Scientist: The target is a response regulator receiver protein from Bacillota: MKLSMEEISHENEEEVIVRCYDTQEKWVEAIRAVTAGEVSVSAFAGEKAYRLKLSDIYYFEIVDGCSFLYCEKSVFECRQKLYEFEELCRSSMLFRCSKSMILNADKIQYVRPSVSGRFEATLTNNEKVIISRQYGGELKRLLGV

The starting antibody Fv, with heavy chain (HC) and light chain (LC) each numbered sequentially, is: VH: DVQLQESGPSLVKPSQTLSLTCSVTGDSVSSDVWSWIRKFPGNRLEYMGFVYLGGFIKYNPSLKSRISITRDTSKNQYYLDLNSVTTEDTATYYCANTRYGYWGQGTLVTVSA VL: DIVLTQSPATLSVTPGNSVSLSCRASQSVDAFLHWYQQKSHESPRLLIKYADTLQSGIPSRFSGSGSGTDFTLSINSVETEDFGMYFCQQSYSSPRTFGGGTKLEIK

Predicted starting complex, target first:
């Protein structure tokens, strides 16, 4: 198998061309995954703007009409409404865990039952969040339980 | 359990600054959301603003730059300052965590010469 | 600002009967509509969160319904302790706003 590499000027778009006998082979799928890129979202702290990967977000929450993104040690403001952020998360491990919150299942350390059919999730940074009864099915689907 | 209690003067003169303290027990003012709400004569409620974890602060635009909400985590308190008050600022002032429905008892502040 | 219009302004009821209180928003608030009770000389008490979610410690005779612009608080078999003011409140858009209230009083 030959590898050809070319440095291009910034005026041109980078690309990967795969010439293979079968596009379903594992090595081709690995290249597909690398070139897909990870979804990111704009986040704000005062006048500073950031780009956050969805995989780094612990949860998204609506508080009094304002959207917030919670990461391991920091909180950012988000300009996405709940339905817009939920759409961005469609193919990710982030799921609606209540009427106001979208939680990253990859950040859950463990889950235990709470009152009235709710669940309490302890996150990998030891924060605790509540998963409402209505959304427990999505949690089970994502965690394979 | 979480408890909130307002404290401060019950009488403030026009053009002065109204300053109130909310003392919180059972939870930290550095976590979650902590709000100020007031009830005017005639049962009209107005949401004034909040402080959120991470230090984010949002104010009701109707109060413009007259309002300031701050906190002191060592005392587990948060504060309301309302500048340049008029008689129309006479109200019962509540501190609250509205996510879980915890409210202080309320304190009546009268603005009068 | 989103205006919440509550009707009726006053509702007289004999204990044991059922009632419904209306809250209408000037634009959609999705399900971000909450209900409070306030009795004389007391702080507001959260009854219903997110249109239909009954809060811990609130009697099951209270229920909420609606989405978008039209919301209802229902009380089955009103008890004497239920008399007082009822407010709806939206948290969909900043600033958070309250309705003008409905007074529930004995007939």
């Amino acid at each position: 198998m030959k590898l050809s590499m070319e440095e291009i000027s910034h005026e041109n778009e980078e690309e990967v061309i795969v010439r293979c006998y079968d596009t379903q082979e594992k090595w081709v799928e690995a290249i597909r995954a690398v070139t897909a890129g990870e979804v990111s979202v704009s986040a704000f702290a005062g006048e500073k703007a950031y780009r956050l990967k969805l995989s780094d977000i612990y949860y998204f929450e609506i508080v009094d009409g304002c959207s917030f993104l919670y990461c391991e040690k920091s909180v950012f403001e988000c300009r996405q409404k709940l339905y817009e952020f939920e759409e961005l998360c469609r193919s990710s491990m982030l799921f609606r865990c209540s009427k106001s919150m979208i939680l990253n299942a990859d950040k859950i350390q463990y889950v235990r039952p709470s009152v009235s059919g709710r669940f309490e999730a302890t996150l990998t940074n030891n924060e605790k969040v509540i998963i409402s009864r209505q959304y427990g099915g999505e949690l089970k689907r994502l965690l394979g339980v | 359990d979480v408890q909130l209690q307002e404290s401060g003067p019950s009488l403030v003169k026009p053009s002065q600054t109204l300053s109130l303290t909310c003392s919180v027990t059972g939870d930290s003012v550095s976590s979650d959301v902590w709000s100020w709400i007031r009830k005017f004569p005639g049962n009209r409620l107005e949401y004034m603003g909040f402080v959120y974890l991470g230090g984010f602060i949002k104010y009701n635009p109707s109060l413009k730059s007259r309002i300031s909400i701050t906190r002191d985590t060592s005392k587990n308190q948060y504060y309301l300052d309302l500048n340049s008050v008029t008689t129309e600022d006479t109200a019962t002032y509540y501190c609250a965590n509205t996510r879980y429905g915890y409210w202080g008892q309320g304190t009546l502040v009268t603005v009068s010469a | 600002d989103i205006v919440l219009t509550q009707s009726p302004a006053t509702l007289s009821v004999t204990p044991g009967n059922s009632v419904s209180l209306s809250c209408r928003a000037s634009q959609s608030v999705d399900a971000f509509l909450h209900w409070y009770q306030q009795k004389s000389h007391e702080s507001p008490r959260l009854l219903i969160k997110y249109a239909d979610t009954l809060q811990s410690g609130i009697p099951s005779r209270f229920s909420g319904s609606g989405s978008g612009t039209d919301f209802t608080l229902s009380i089955n078999s009103v008890e004497t302790e239920d008399f007082g003011m009822y407010f709806c409140q939206q948290s969909y858009s900043s600033p958070r706003t309250f309705g003008g209230g409905t007074k529930l009083e004995i007939k």

Colleague: All structures and binding outcomes here are computed predictions, not laboratory measurements.

Scientist: What happens with three LC edits: D to Q at position 52 in CDR-L2, plus S to L at 91 and S to T at 94 in CDR-L3?

Colleague: This mutant is predicted to diminish binding sharply. Originally, LC D52 forms a salt bridge with target K99, LC S91 makes a backbone hydrogen bond with target G65, and LC S94 grazes the target's D64 to C66 turn. The mutant cannot be placed reliably, so its contacts offer no explanation.

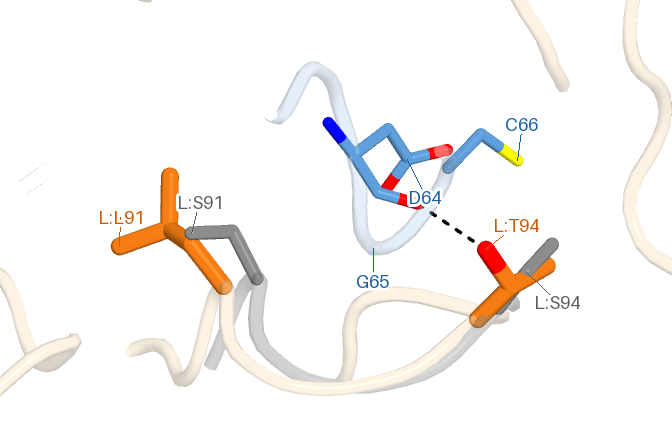
LC S to T at position 94 and S to L at 91 near target D64, G65 and C66, with old side chains gray, new ones orange and target residues blue. Only one of the repeated predictions is pictured each time, with dashes for its possible hydrogen bonds; the discussion ignores those that don't recur across predictions.

Scientist: What about Y to P at HC position 52 in CDR-H2, F to S at LC 32 in CDR-L1, and S to L at LC 91?

Colleague: Predicted binding is greatly diminished relative to the start. HC Y52 normally hydrogen-bonds to target E61 and rests against V63 and F68, while LC F32 covers target I62, L82 and S100. Removing both rings probably costs hydrophobic contact, but no dependable structure emerges, and the edits cannot be separated.

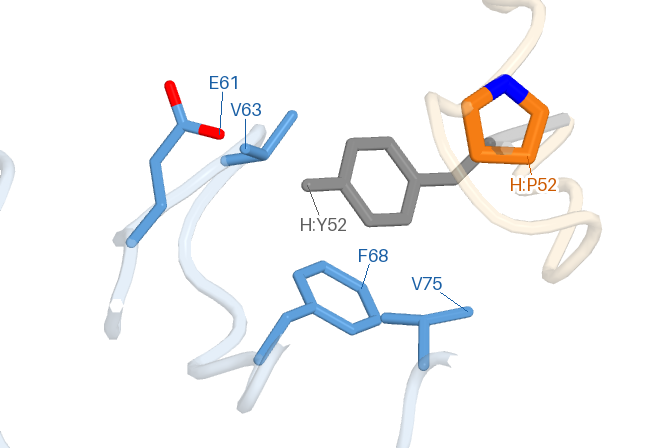
HC Y to P at position 52, with target E61, V63, F68 and V75.

Scientist: And Y to N at LC position 50, in CDR-L2?

Colleague: That alone is predicted to diminish binding severely. The tyrosine lies against target K99 and S100 and hydrogen-bonds to both, the K99 bond involving backbone. The mutant's placement is uncertain, but asparagine plausibly lacks the reach and broad surface for this job.

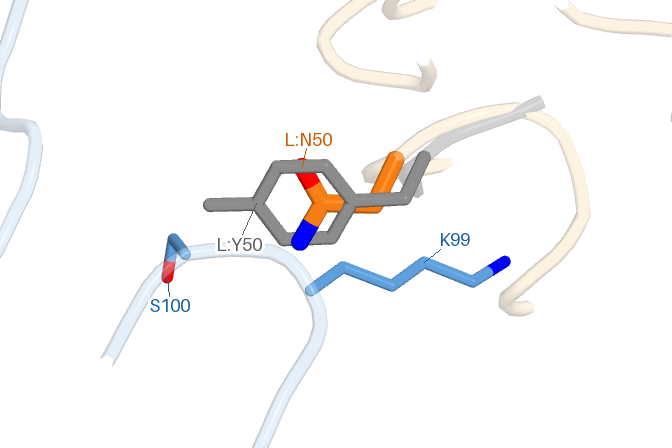
LC Y to N at position 50, beside target K99 and S100.

Scientist: Suppose we combine Y to H at HC position 52, R to Q at HC 99 in CDR-H3, and D to E at LC 30 in CDR-L1?

Colleague: Together they are predicted to boost binding, and all are carried forward. HC H52 keeps contact with target F68, trading E61 and V63 for V75 and a hydrogen bond to Y70. HC Q99 replaces a salt bridge to target E61 with a hydrogen bond, LC E30 just reaches target Y83, and HC F56 gains contact with target E77. No single edit can take the credit.

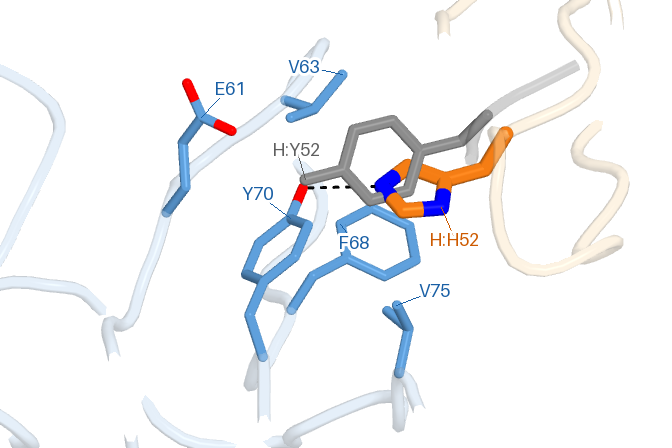
HC Y to H at position 52, among target E61, V63, F68, Y70 and V75.

Scientist: On that design, what does F to W at HC position 50 in CDR-H2 do?

Colleague: It is predicted to diminish binding. Phenylalanine sits against target D64, C66 and F68. Tryptophan exchanges C66 for V63 and hydrogen-bonds to D64, and CDR-L3 gains backbone bonds. However, HC Y47 loses its hydrogen bond to target D64, HC K58 its salt bridge to target E77, and HC F56 its contact with target A45. The larger ring seems to unsettle its neighbours.

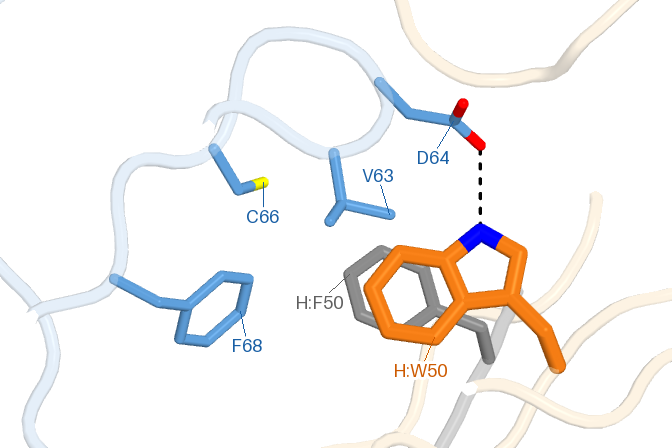
HC F to W at position 50, with target V63, D64, C66 and F68.

Scientist: How about R to M at LC position 96, in CDR-L3?

Colleague: The edit boosts predicted binding and is kept. Methionine still leans on target D64, without arginine's salt bridge. HC T98 now hydrogen-bonds to that aspartate and LC Y92 engages target K81, although HC H52 leaves target V75 and HC L53 leaves target Y70. Apparently a neutral neighbour suits the aspartate when other groups supply hydrogen bonds.

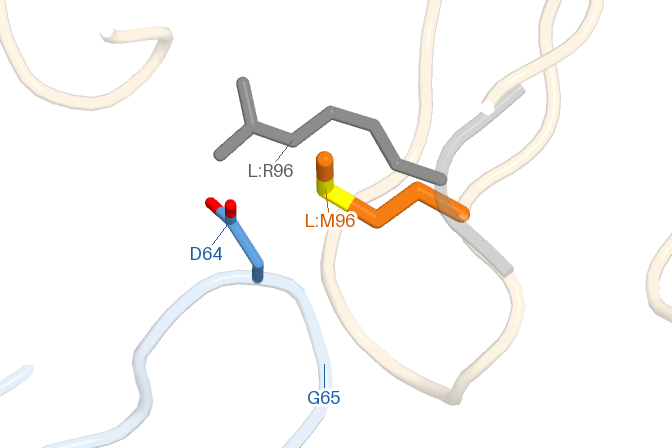
LC R to M at position 96, near target D64 and G65.

Scientist: What comes of S to F at HC position 35 in CDR-H1, F to L at HC 56 in CDR-H2, and Y to H at LC 50?

Colleague: Compared with the best design so far, predicted binding is diminished. HC F35, like the serine, only skims the target. HC L56 keeps target F68, V75 and F76 but loses A45 and E77, and LC H50 holds target K99 but loses S100. The hydrogen bonds from HC T98 and LC Y92 also vanish. Shrinking two aromatic side chains may outweigh some new CDR-H2 contacts.

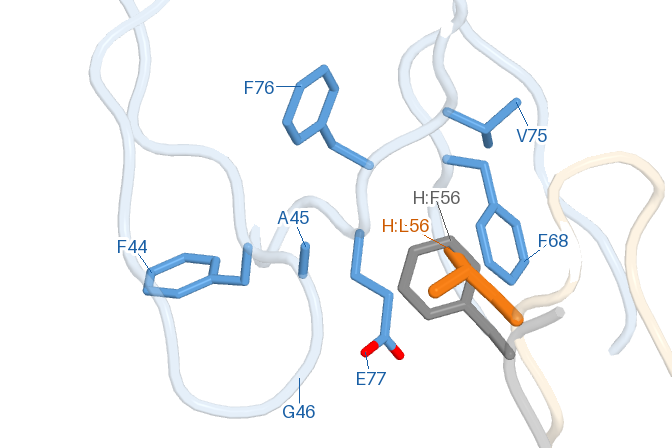
HC F to L at position 56, with target F44, A45, G46, F68, V75, F76 and E77.

Scientist: And G to P at HC position 54 in CDR-H2, with Y to R at LC 50 and S to P at LC 91?

Colleague: These are predicted to diminish binding greatly. HC P54 loses glycine's faint contact with target V75, and HC H52 no longer rests on target Y70. LC P91 preserves the backbone bond to target G65. LC R50 loses tyrosine's hydrogen bonds and puts a positive charge against target K99. Repulsion could contribute, as could proline's rigidity.

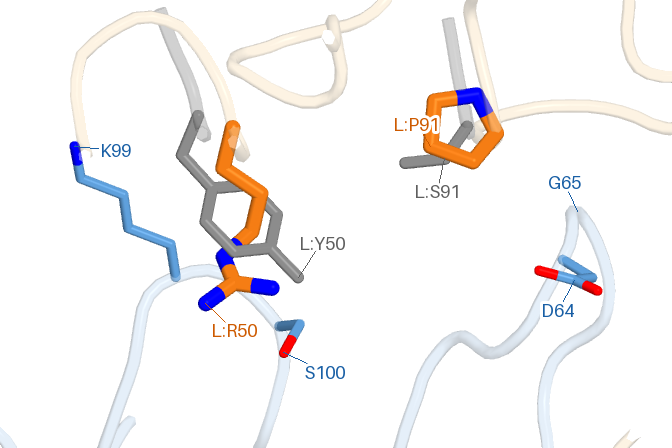
LC Y to R at position 50 and S to P at 91, with target D64, G65, K99 and S100.

Scientist: What about E to D at LC position 30, with Y to D at LC 92 in CDR-L3?

Colleague: Predicted binding is essentially unchanged, so neither is kept. LC D92 retains the backbone bond to target K81 and swaps tyrosine's packing for a salt bridge, while LC S93 also bonds to that lysine. But LC D30 falls short of target Y83, and LC F32 leaves target I62. Gains and losses may cancel.

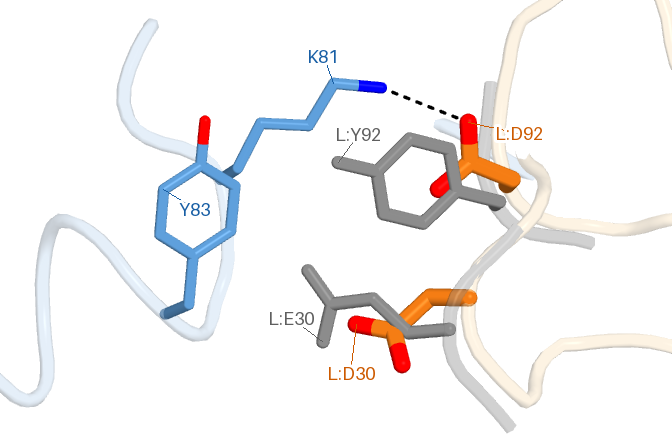
LC Y to D at position 92 and E to D at 30, near target K81 and Y83.

Scientist: How does G to A at HC position 54 fare?

Colleague: It is predicted to boost binding and joins the best design so far. Glycine only brushes target V75, whereas alanine settles against it. A methyl group filling that small hydrophobic gap seems to outweigh the packing lost between HC Q99 and target V63.

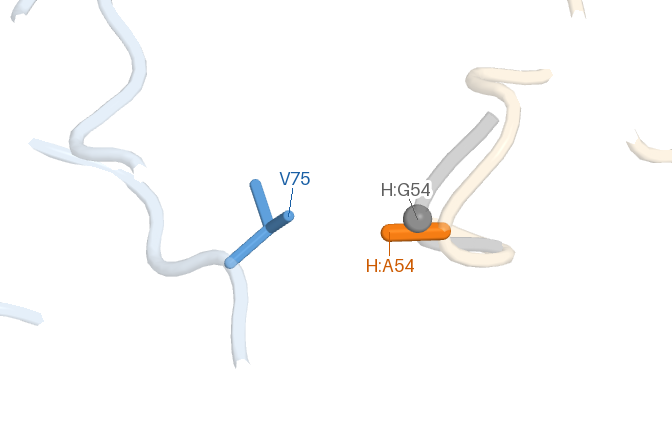
HC G to A at position 54, beside target V75.

Scientist: And F to I at HC position 50?

Colleague: That diminishes predicted binding. Isoleucine keeps target D64 but misses C66 and F68, and HC Y47 loses its hydrogen bond, though HC Q99 regains target V63. Taken with the tryptophan mutant, this suggests a space fitted to phenylalanine's size and flat shape.

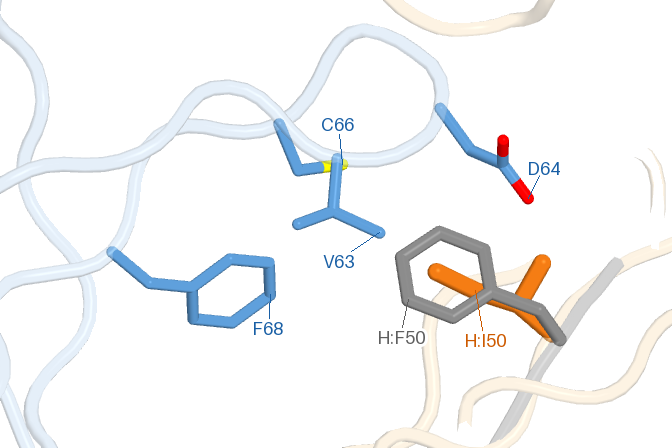
HC F to I at position 50, with target V63, D64, C66 and F68.

Scientist: What follows from Y to R at HC position 100 in CDR-H3, plus F to L at LC 32?

Colleague: A boost in binding is predicted, and both edits stay. HC 100 has no stable target contact before or after. LC L32 keeps target I62 and trades L82 and S100 for K99. Nearby, LC E30 gains a salt bridge to target R96, and LC A31 meets target K99. The smaller leucine may let CDR-L1 resettle, though an indirect effect of HC R100 remains possible.

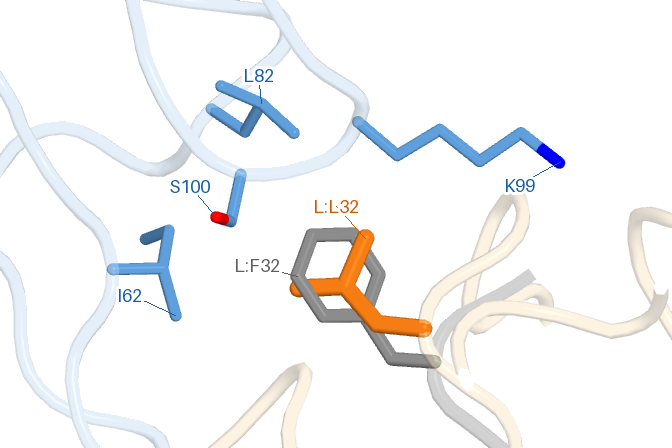
LC F to L at position 32, among target I62, L82, K99 and S100.

Scientist: What does T to E at LC position 53 in CDR-L2 do?

Colleague: It leaves predicted binding about level and is not adopted. A glancing contact with target K99 becomes a salt bridge. That lysine already pairs with LC D52, so another acid may add little.

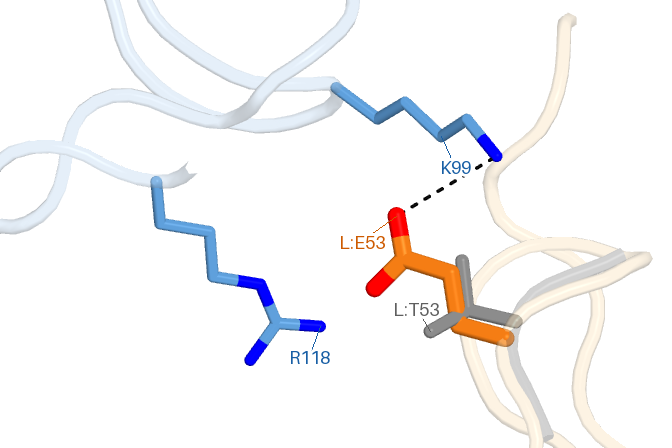
LC T to E at position 53, with target K99 and R118.

Scientist: And V to T at HC position 33, in CDR-H1?

Colleague: No real change in binding is predicted, so valine stays. Both residues rest on target V63, and HC H52 gains contact there too. Their similar branched shape probably matters more than the hydroxyl.

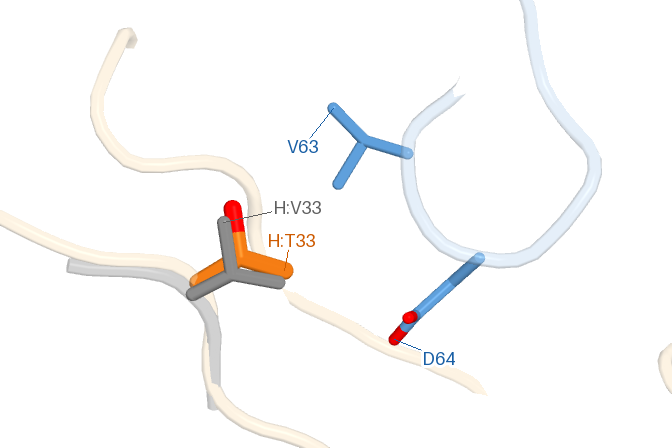
HC V to T at position 33, near target V63 and D64.

Scientist: What about A to G at HC position 54, Q to I at HC 99, and D to Q at LC 52?

Colleague: The combination is predicted to diminish binding. HC I99 lies against target V63, which glutamine by now only grazes. But HC G54 gives up close contact with target V75, and LC Q52 loses the salt bridge to target K99. This fits the earlier preference for alanine, without showing each edit's share.

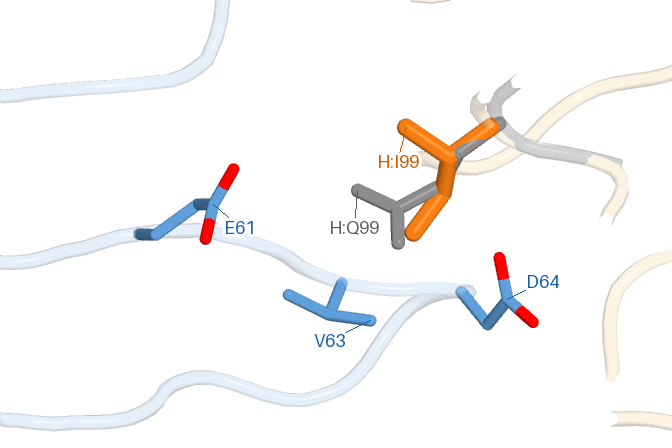
HC Q to I at position 99, with target E61, V63 and D64.

Scientist: Which design is best overall?

Colleague: The one carrying HC H52, A54, Q99 and R100 with LC E30, L32 and M96. Its interface is confidently modelled, and its edits are predicted to boost binding greatly over the start: VH: DVQLQESGPSLVKPSQTLSLTCSVTGDSVSSDVWSWIRKFPGNRLEYMGFVHLAGFIKYNPSLKSRISITRDTSKNQYYLDLNSVTTEDTATYYCANTQRGYWGQGTLVTVSA VL: DIVLTQSPATLSVTPGNSVSLSCRASQSVEALLHWYQQKSHESPRLLIKYADTLQSGIPSRFSGSGSGTDFTLSINSVETEDFGMYFCQQSYSSPMTFGGGTKLEIK

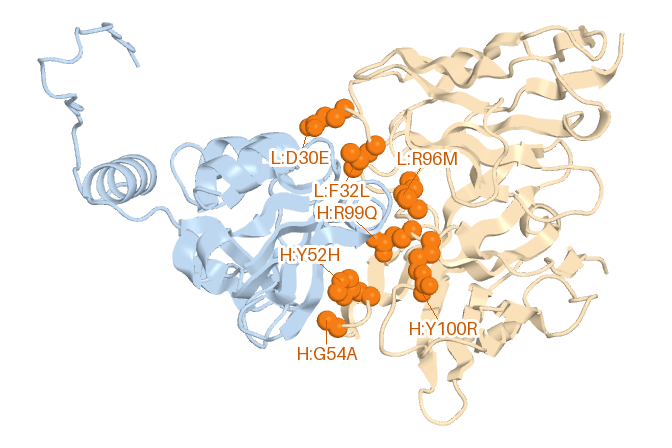
The final complex, with the target pale blue, the binder pale orange and side chains that differ from the start as orange spheres.

Scientist: So what does this target want from a binder?

Colleague: The predictions favor a closely fitted CDR-H2 over the target's strands around F68, Y70 and V75: phenylalanine at HC 50, alanine at 54 and, less certainly, histidine at 52 and phenylalanine at 56. Around target D64, they favor hydrogen bonds from HC Y47 and T98, with methionine over arginine at LC 96. CDR-L3 backbone holds target G65, and tyrosine at LC 50 suits target K99 and S100. Complementary charges complete the modelled interface: HC K58 with target E77, LC D52 with target K99, and LC E30 with target R96.

They disfavor replacing LC Y50 or resizing HC F50. Prolines in CDR-H2 and replacements of LC S91 are suspect, though seen only alongside other edits. Extra salt bridges to target K81 or K99 bring no clear predicted gain.